# Changing a minibinder against a CdiI immunity protein domain-containing protein, one mutant at a time

The target is a CdiI immunity protein domain-containing protein from Actinomycetes. Every structure and every outcome below comes from computation, not from a measurement, so whether any of these designs really binds is unknown.

Target sequence: MISEGLQDFLTSYCGADEDMAETRRIMQGEAGAYFAPWLKPELDAAIADQSVSPEQARYLMSRRFGNAEEVAEWLAGLRREWFG

Starting binder, the first parent: SLTKKEKLEKFKEIYEKLKKIVEEAEAAGGKMDREELEKKLRELKKDVKKLRSVAGDLAPAIWQVQRAIRALTLNNVDRAIRILKVIEKLLKKQ

Predicted complex (target, then binder):
Amino acid sequence: MISEGLQDFLTSYCGADEDMAETRRIMQGEAGAYFAPWLKPELDAAIADQSVSPEQARYLMSRRFGNAEEVAEWLAGLRREWFG
Amino acid sequence: SLTKKEKLEKFKEIYEKLKKIVEEAEAAGGKMDREELEKKLRELKKDVKKLRSVAGDLAPAIWQVQRAIRALTLNNVDRAIRILKVIEKLLKKQ
């Protein structure tokens, strides 16, 4: 199960109603220095373990995926954009 | 182009709005009208998003406000109260 912090983050910054270009700018800006130390390892683990299900993605972010691999691929894309 | 002082002032306005909502939720024993609560939280979210984009050093405090909003959305008033105390401590460091 992913952490409460990661759950809160996905809801707050990655929801379907969020402007993802703005989220990217925030994560790449000064705020990124706060998020990266804890967020990067948690995203890495969630991606590697495919621990975010389509049901969780729907609940947390209002986003639809076919399976956990698709969720992990989407998160991997974001992680790459934000942290390289 | 906001100064650090202007960002802190805007954050304090957000904090006071959040505090009032948490106090109302506590007084109601977690039984606030859900529609009215959600309306207040949507308005607070708008304020948060505006400041969040330029938060700088306030990013940890803004993050805690976002967590408190989620706690209230989930009707977890005790968690929202605990988060409010964390925010107050962060404000003292500013």

## Q66W and R70Y

The first mutant makes two changes in the binder's helix 3, Q66W and R70Y. Together they are computed to be strongly unfavorable, and the parent stays. In the parent, Q66 lies against the target's S12 and Y13 and hydrogen-bonds to Y13, while R70 rests on D8 and T11 and forms a salt bridge with D8. The mutant's placement is too uncertain for its new contacts to be read. One likely factor is that tyrosine cannot replace arginine's positive charge beside D8, but the two changes are not separated.

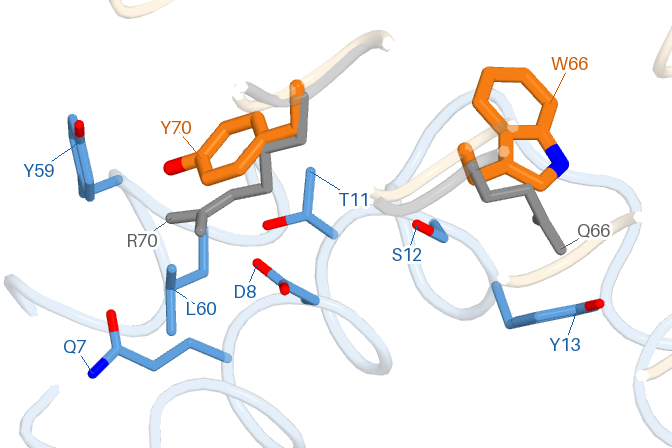
Close-up of Q66W and R70Y, with the old side chains in gray, the new ones in orange and the target's residues, including D8, T11, S12 and Y13, in blue. In every panel, a dashed line is a polar contact in that particular model; the text goes by what most predictions agree on, which may be fewer bonds.

## Q64V, Q66V and R67Y

The next mutant carries three changes in helix 3: Q64V, Q66V and R67Y. The set is computed to be strongly unfavorable, so the parent is kept. Before the changes, Q64 only grazes the target's Y34, Q66 contacts S12 and Y13 with a hydrogen bond to Y13, and R67 lies against D8 in a salt bridge. The model finds no reliable placement for the mutant. Losing the positive charge at 67, next to an acidic target residue, may contribute, though any of the three could be responsible.

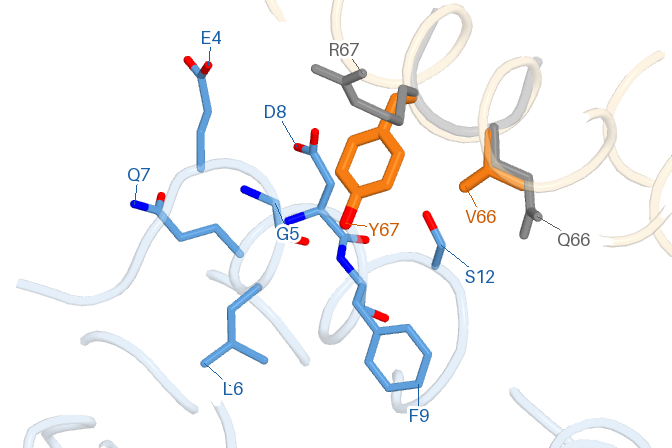
Close-up of R67Y and Q66V, laid onto the earlier design's pose, near the target's Q7, D8, F9 and S12.

## K49N and W63N

Here the changes are K49N in helix 2 and W63N in helix 3. This pair, too, is computed to be strongly unfavorable, and nothing carries forward. The parent's K49 forms a salt bridge with the target's E18. Its W63 reaches into a largely aromatic patch, touching D8, F9, Y13, Y34, F35 and W38. With asparagine at both positions, the mutant has no dependable pose. A small polar side chain is probably a poor substitute for tryptophan's broad aromatic surface there, although the lost charge at 49 could also matter.

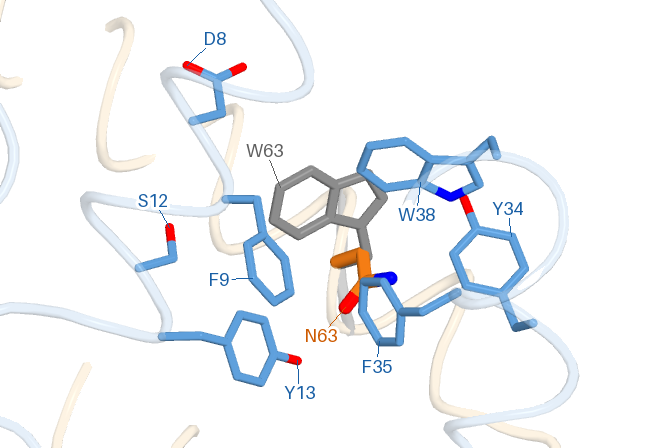
Close-up of W63N, laid onto the earlier design's pose, with the target's F9, Y13, Y34, F35 and W38 among the residues drawn.

## S53A and R67Y

This mutant combines S53A in helix 2 with R67Y in helix 3. The outcome is computed to be strongly unfavorable; the parent remains. S53 makes only slight contact with the target's E22, R25 and I26, so trimming it to alanine removes little. R67 has more to lose: it lies against D8 and pairs with its charge. The mutant's pose is again unreliable. R67Y has now appeared in two unfavorable mutants with different companions, which makes the loss of charge beside D8 a reasonable suspect, not a proven cause.

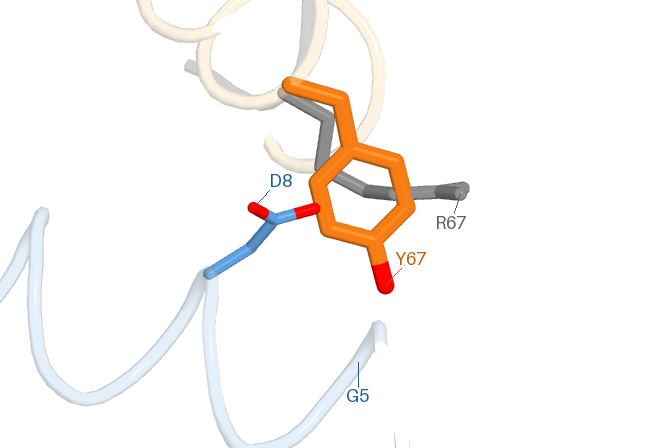
Close-up of R67Y beside the target's G5 and D8.

## S53K, Q64N and R82E

Three changes come together: S53K in helix 2, Q64N in helix 3 and R82E in helix 4. They are computed to be neutral overall, and the parent is not replaced. At 53, the new lysine lies against the target's E22 and forms a salt bridge with it, where serine had only grazed the area. N64 loses the slight contact that Q64 had with Y34, and position 82 has no steady target contact in either version. Lysine's positive charge suits E22, but the contacts do not show why this brings no overall gain.

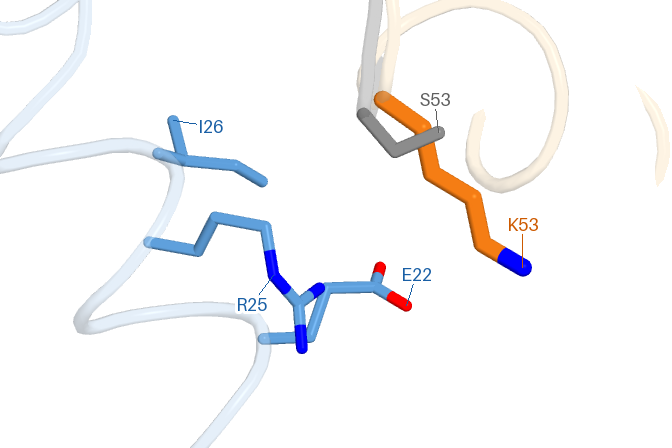
Close-up of S53K near the target's E22, R25 and I26.

## S53K and Q66L

S53K returns, this time with Q66L in helix 3. The pair is computed to be favorable, and this mutant becomes the new parent. K53 now lies against the target's E22, and the neighboring R52 gains a salt bridge with that same residue. L66 still rests on S12 and Y13, but gives up glutamine's hydrogen bond to Y13. Added positive charge near E22 and a greasier contact with Y13 are both plausible contributors. The result belongs to the pair, because neither change is tested alone.

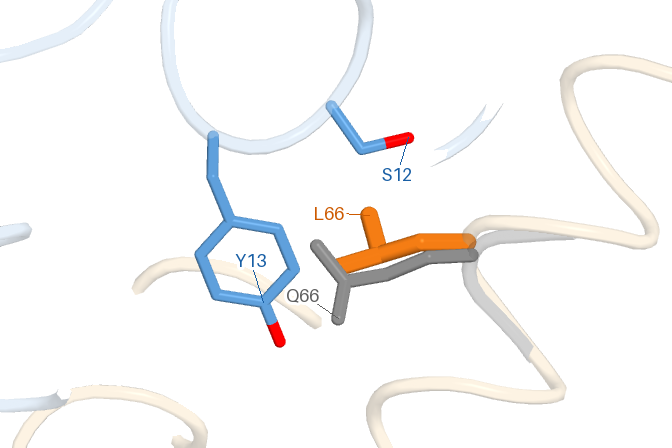
Close-up of Q66L against the target's S12 and Y13.

## K45A, R52Y and P60M

From the new parent, the next mutant makes K45A and R52Y in helix 2 and P60M in helix 3. Together these are computed to be strongly unfavorable, so the parent holds. Its K45 only grazes the target's E18. R52 does much more: it hydrogen-bonds to the backbone of S12, lies against Y13 and I26, and forms salt bridges with E18 and E22. P60 sits against Y34. The mutant has no trustworthy pose. Removing two positive charges near acidic residues may hurt, but the share of each change is unknown.

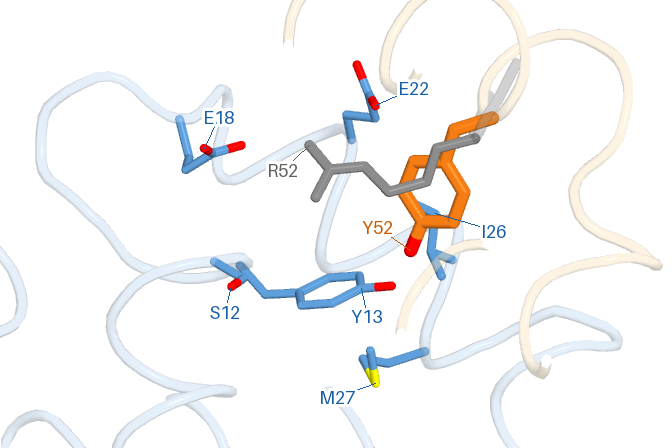
Close-up of R52Y, laid onto the earlier design's pose, near the target's S12, Y13, E18, E22 and I26.

## R52Q and R70N

Two arginines change here, R52Q in helix 2 and R70N in helix 3. Their combined effect is computed to be neutral, and the parent stays in place. Q52 gives up the salt bridges to the target's E18 and E22 but keeps its contact with Y13 and I26 and hydrogen-bonds to Y13. N70 replaces a salt bridge to D8 with hydrogen bonds to D8, to its backbone and to S12, while still touching T11. Elsewhere, K49 gains a hydrogen bond to the backbone of S12, and A59 reaches Y34. New polar contacts may offset the lost charges.

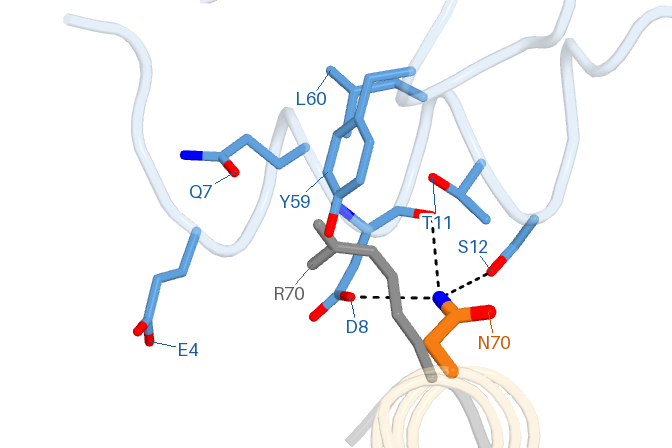
Close-up of R70N near the target's Q7, D8, T11 and S12.

## L66Q and V86E

This mutant puts glutamine back at 66 in helix 3 and adds V86E in helix 4. The two changes are computed to be neutral together, and neither is carried forward. Q66 lies against the target's S12 and Y13, as L66 does, and regains the hydrogen bond to Y13. Position 86 has no steady target contact before or after. Leucine and glutamine are both long enough to cover this spot, which may be why the exchange costs little. It also leaves open how much Q66L contributed to the earlier favorable pair.

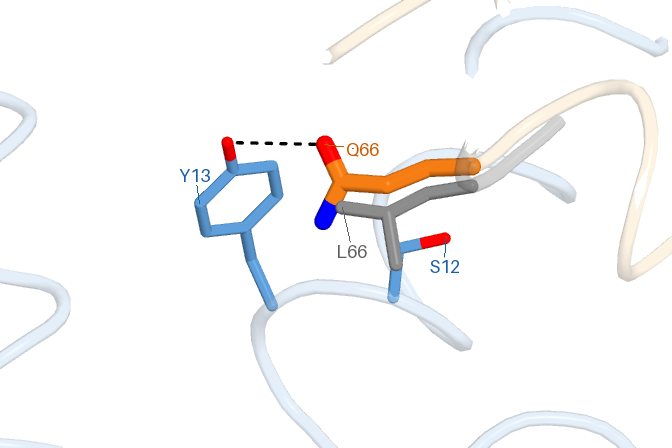
Close-up of L66Q against the target's S12 and Y13.

## R52K, R70Y and L74I

The changes are R52K in helix 2, with R70Y and L74I in helix 3. This mutant is computed to be strongly unfavorable, leaving the parent unchanged. R52 contacts the target's S12 backbone, Y13, I26, E18 and E22, R70 lies against Q7, D8 and T11 with a salt bridge to D8, and L74 only grazes Y59. None of the replacements can be placed with confidence. Lysine keeps the charge at 52, so the charge lost at 70 is a likelier contributor, but the test does not isolate it.

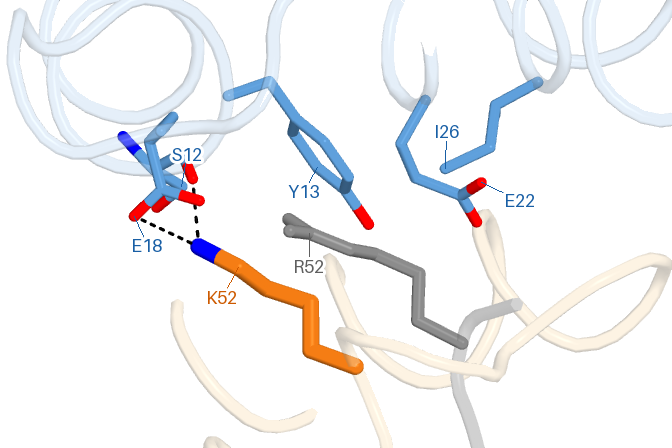
Close-up of R52K near the target's S12, Y13, E18, E22 and I26.

## D57Y and L66A

D57Y, in a loop, is paired with L66A in helix 3. The mutant is computed to be strongly unfavorable, and the parent is retained. At 57, the aspartate and the tyrosine alike only graze the target's E30. The visible difference is at 66, where leucine rests on S12 and Y13 but alanine merely brushes S12 and no longer reaches Y13. Alanine is probably too small to fill this place. That fits the neutral result with the longer glutamine, though D57Y may also play a part.

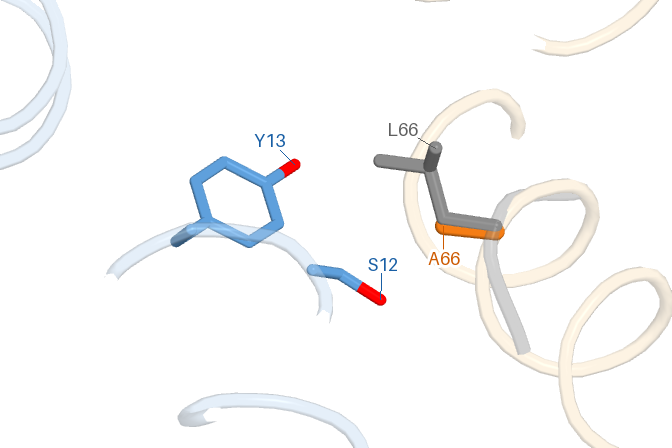
Close-up of L66A near the target's S12 and Y13.

## R52A, G56Y and P60A

Next come R52A in helix 2, G56Y in a loop and P60A in helix 3. As a set they are computed to be strongly unfavorable; the parent survives. A52 has no steady contact with the target, so everything R52 did at S12, Y13, I26, E18 and E22 is gone. Y56 newly lies against I26, A60 still sits against Y34, and K49 gains a hydrogen bond to the backbone of S12. The likeliest cost is alanine's short side chain at 52, which the gains do not appear to repay.

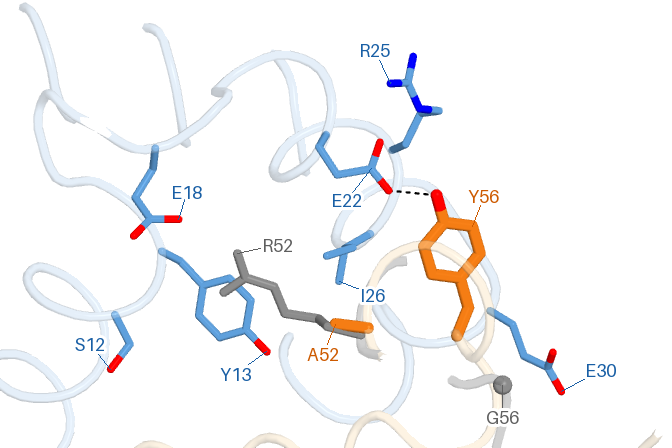
Close-up of R52A and G56Y near the target's Y13, E18, E22, I26 and E30.

## K4R, R82K and V86E

These three changes lie away from the target: K4R in helix 1, with R82K and V86E in helix 4. Together they are computed to be favorable, and the mutant becomes the new parent. None of the three positions has a steady target contact, before or after. The only gain seen at the interface is indirect, with A59 now resting against the target's Y34. The contacts do not explain the improvement, and no single change can claim it. V86E was part of a neutral pair earlier, which settles nothing about its role here.

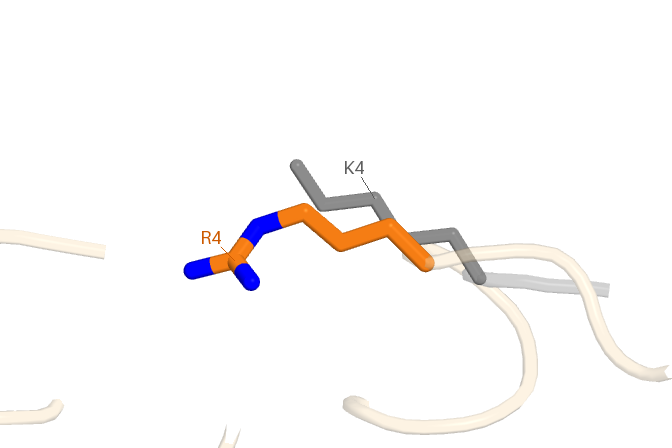
Close-up of K4R, with no target residue close enough to be drawn.

## R52K and R70W

Working from the updated parent, this mutant combines R52K in helix 2 with R70W in helix 3. It is computed to be strongly unfavorable, so both changes are dropped. R52 hydrogen-bonds to the target's S12 backbone, lies against Y13 and I26, and pairs with E18; R70 touches Q7, D8 and T11 and pairs with D8. The mutant's pose is not reliable enough to show what replaces them. As with tyrosine earlier, an uncharged aromatic at 70 gives up the charge pairing with D8, a possible cause that remains mixed with R52K.

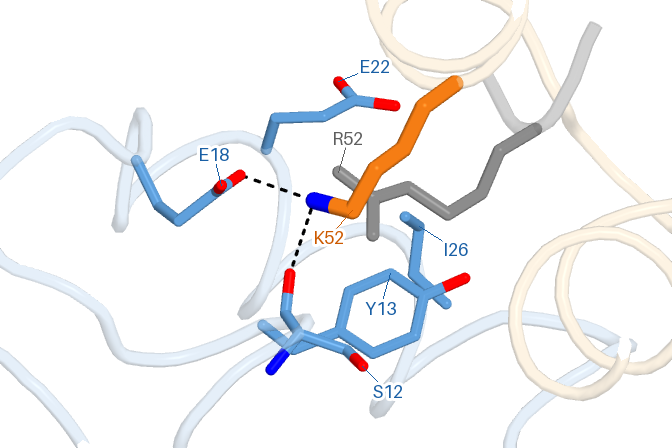
Close-up of R52K near the target's S12, Y13, E18, E22 and I26.

## R52Y and R70N

R52Y in helix 2 now joins R70N in helix 3. The pair is computed to be strongly unfavorable, and the parent does not change. Y52 makes many contacts: it hydrogen-bonds to the target's Y13 and lies against Y13, I26, A31 and F35, but it loses the salt bridge to E18. N70 makes the same polar contacts with D8 and S12 as it did beside R52Q, and D57 moves out of its like-charge proximity to E30. Since R70N was part of a neutral pair before, the bulky tyrosine at 52 is the stronger suspect.

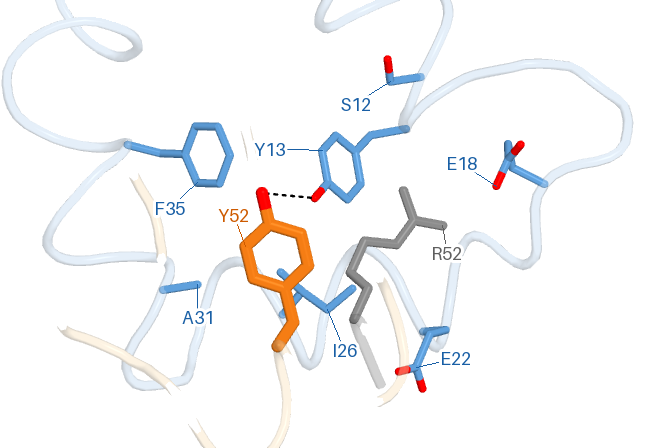
Close-up of R52Y near the target's Y13, E18, I26, A31 and F35.

## R52H, R67Q and R70H

Three arginines are replaced at once: R52H in helix 2, with R67Q and R70H in helix 3. The mutant is computed to be strongly unfavorable and goes no further. H52 hydrogen-bonds to the target's Y13 and lies against A31 and F35. Q67 and H70 both hydrogen-bond to D8, and H70 also to T11. K49 gains contacts with S12 and Y13, and the backbone of G56 hydrogen-bonds to E30, but L66 no longer rests on S12. The lost salt bridges to E18 and D8 may outweigh these gains.

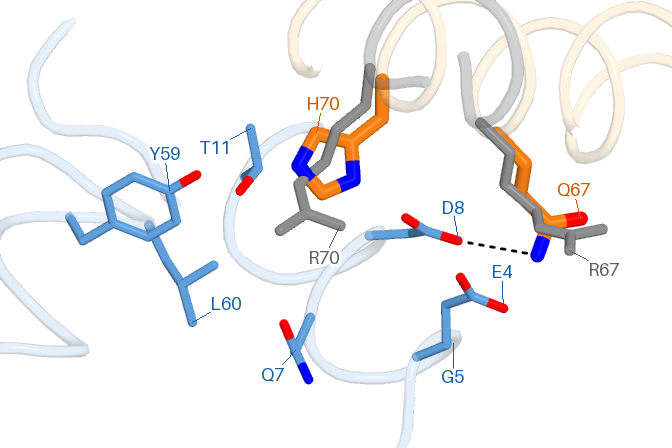
Close-up of R70H and R67Q near the target's Q7, D8 and T11.

## K49D, D57A and R70S

This mutant carries K49D in helix 2, D57A in a loop and R70S in helix 3. The combination is computed to be strongly unfavorable, and the parent is kept. D49 places a negative charge close to the target's E18, where K49 had formed a salt bridge. D57A removes a like-charge approach to E30, and S70 keeps only a hydrogen bond to D8. Elsewhere, K53 loses its salt bridge with E22 and A59 its contact with Y34. Repulsion between D49 and E18 is a plausible cost, though not an isolated one.

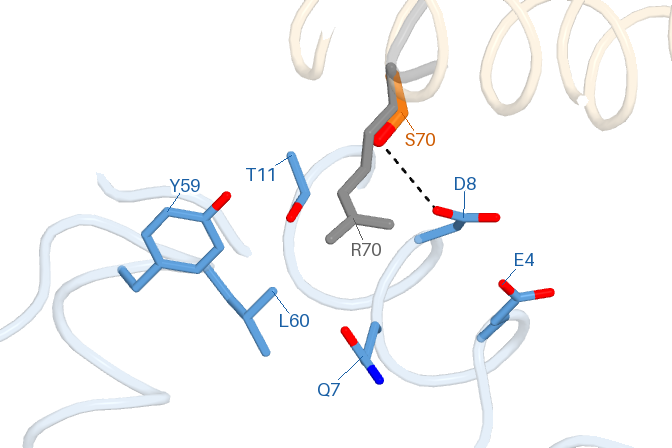
Close-up of R70S near the target's Q7, D8 and T11.

## K53R and P60L

Now K53R in helix 2 is tried with P60L in helix 3. The two are computed to be strongly unfavorable together, and the parent remains. K53 lies against the target's E22 and forms a salt bridge with it, while P60 sits against Y34. The mutant has no confident placement, so its contacts cannot be compared. Arginine keeps the positive charge at 53, so charge loss does not explain the result. The cause stays open.

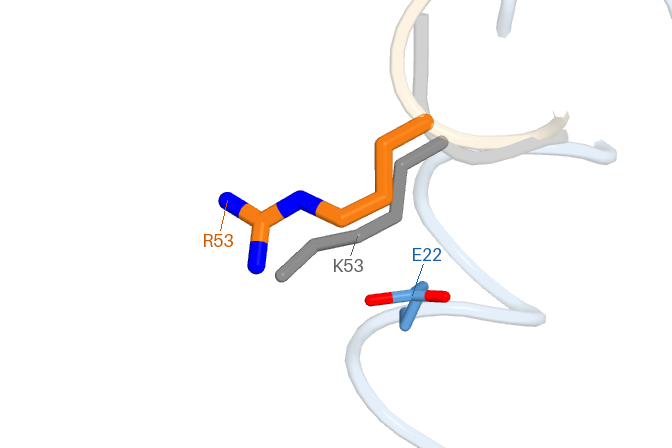
Close-up of K53R, laid onto the earlier design's pose, beside the target's E22.

## R52E and R70L

This mutant makes R52E in helix 2 and R70L in helix 3. The pair is computed to be strongly unfavorable, and the parent stands. E52 still hydrogen-bonds to the target's Y13 and lies against Y13 and I26, but the salt bridge to E18 is gone. L70 touches D8 and T11 without pairing with D8's charge. K53 also loses its contact and salt bridge with E22, and D57 is no longer close to E30. Swapping positive for negative charge in this acidic neighborhood is a likely penalty.

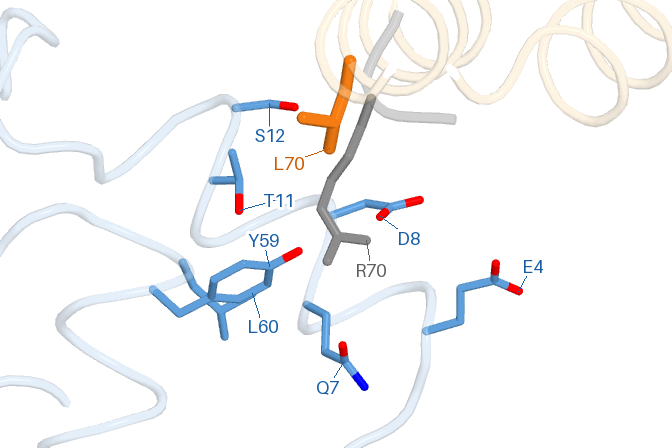
Close-up of R70L near the target's Q7, D8, T11 and S12.

## The best design

The best design is the parent formed by K4R, R82K and V86E on top of S53K and Q66L. Compared with the starting binder, it is computed to be strongly favorable, and its modelled interface is confident.

Final binder: SLTRKEKLEKFKEIYEKLKKIVEEAEAAGGKMDREELEKKLRELKKDVKKLRKVAGDLAPAIWQVLRAIRALTLNNVDRAIKILKEIEKLLKKQ

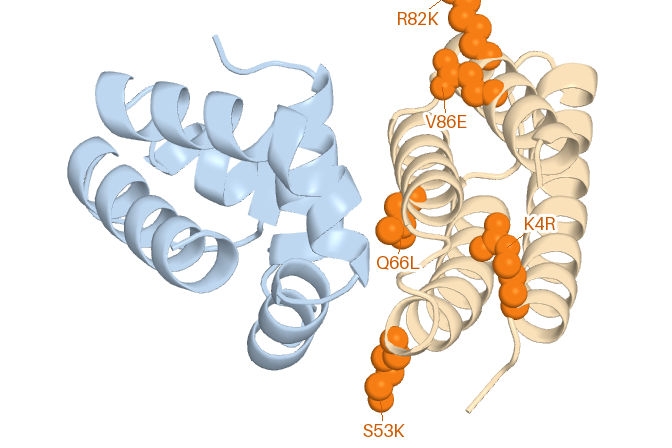
The whole final complex, with the target in pale blue, the binder in pale orange and the side chains that differ from the start shown as orange spheres.

## What this target wants from a binder

The predictions favor a binder that sets an aromatic anchor among positive charges. W63 is the anchor, lying among the target's F9, Y13, Y34, F35 and W38. Only asparagine was tried there, alongside K49N, so keeping a large aromatic is the cautious choice.

Around it, the target is acidic. R67, R70 and R79 pair with D8, and R79 also with E4; K45, K49 and R52 pair with E18, and K53 with E22. The predictions favor long, positively charged side chains here, though R79 was never changed. At 67, tyrosine and glutamine appear only in unfavorable mutants. At 70, so do tyrosine, tryptophan, histidine, serine and leucine; asparagine is neutral beside R52Q but unfavorable beside R52Y. At 52, glutamine is the only replacement found in a neutral mutant, while lysine, tyrosine, alanine, histidine and glutamate all appear in unfavorable ones. Charge alone is therefore not the whole requirement.

Position 66 needs enough length to cover S12 and Y13. Leucine and glutamine both serve, while alanine, valine and tryptophan occur only in unfavorable combinations. At 53, lysine suits E22 and was carried forward; arginine failed to help alongside P60L. P60, against Y34, is best left alone, since every mutant that changed it was unfavorable, always in company.

What to avoid, on this evidence, is negative charge facing E18 or E22, and uncharged aromatics in place of the arginines near D8. All these changes were tested in groups, so the lessons are leads, not rules. Changes far from the target can matter too: K4R, R82K and V86E are favorable together for reasons the contacts do not reveal.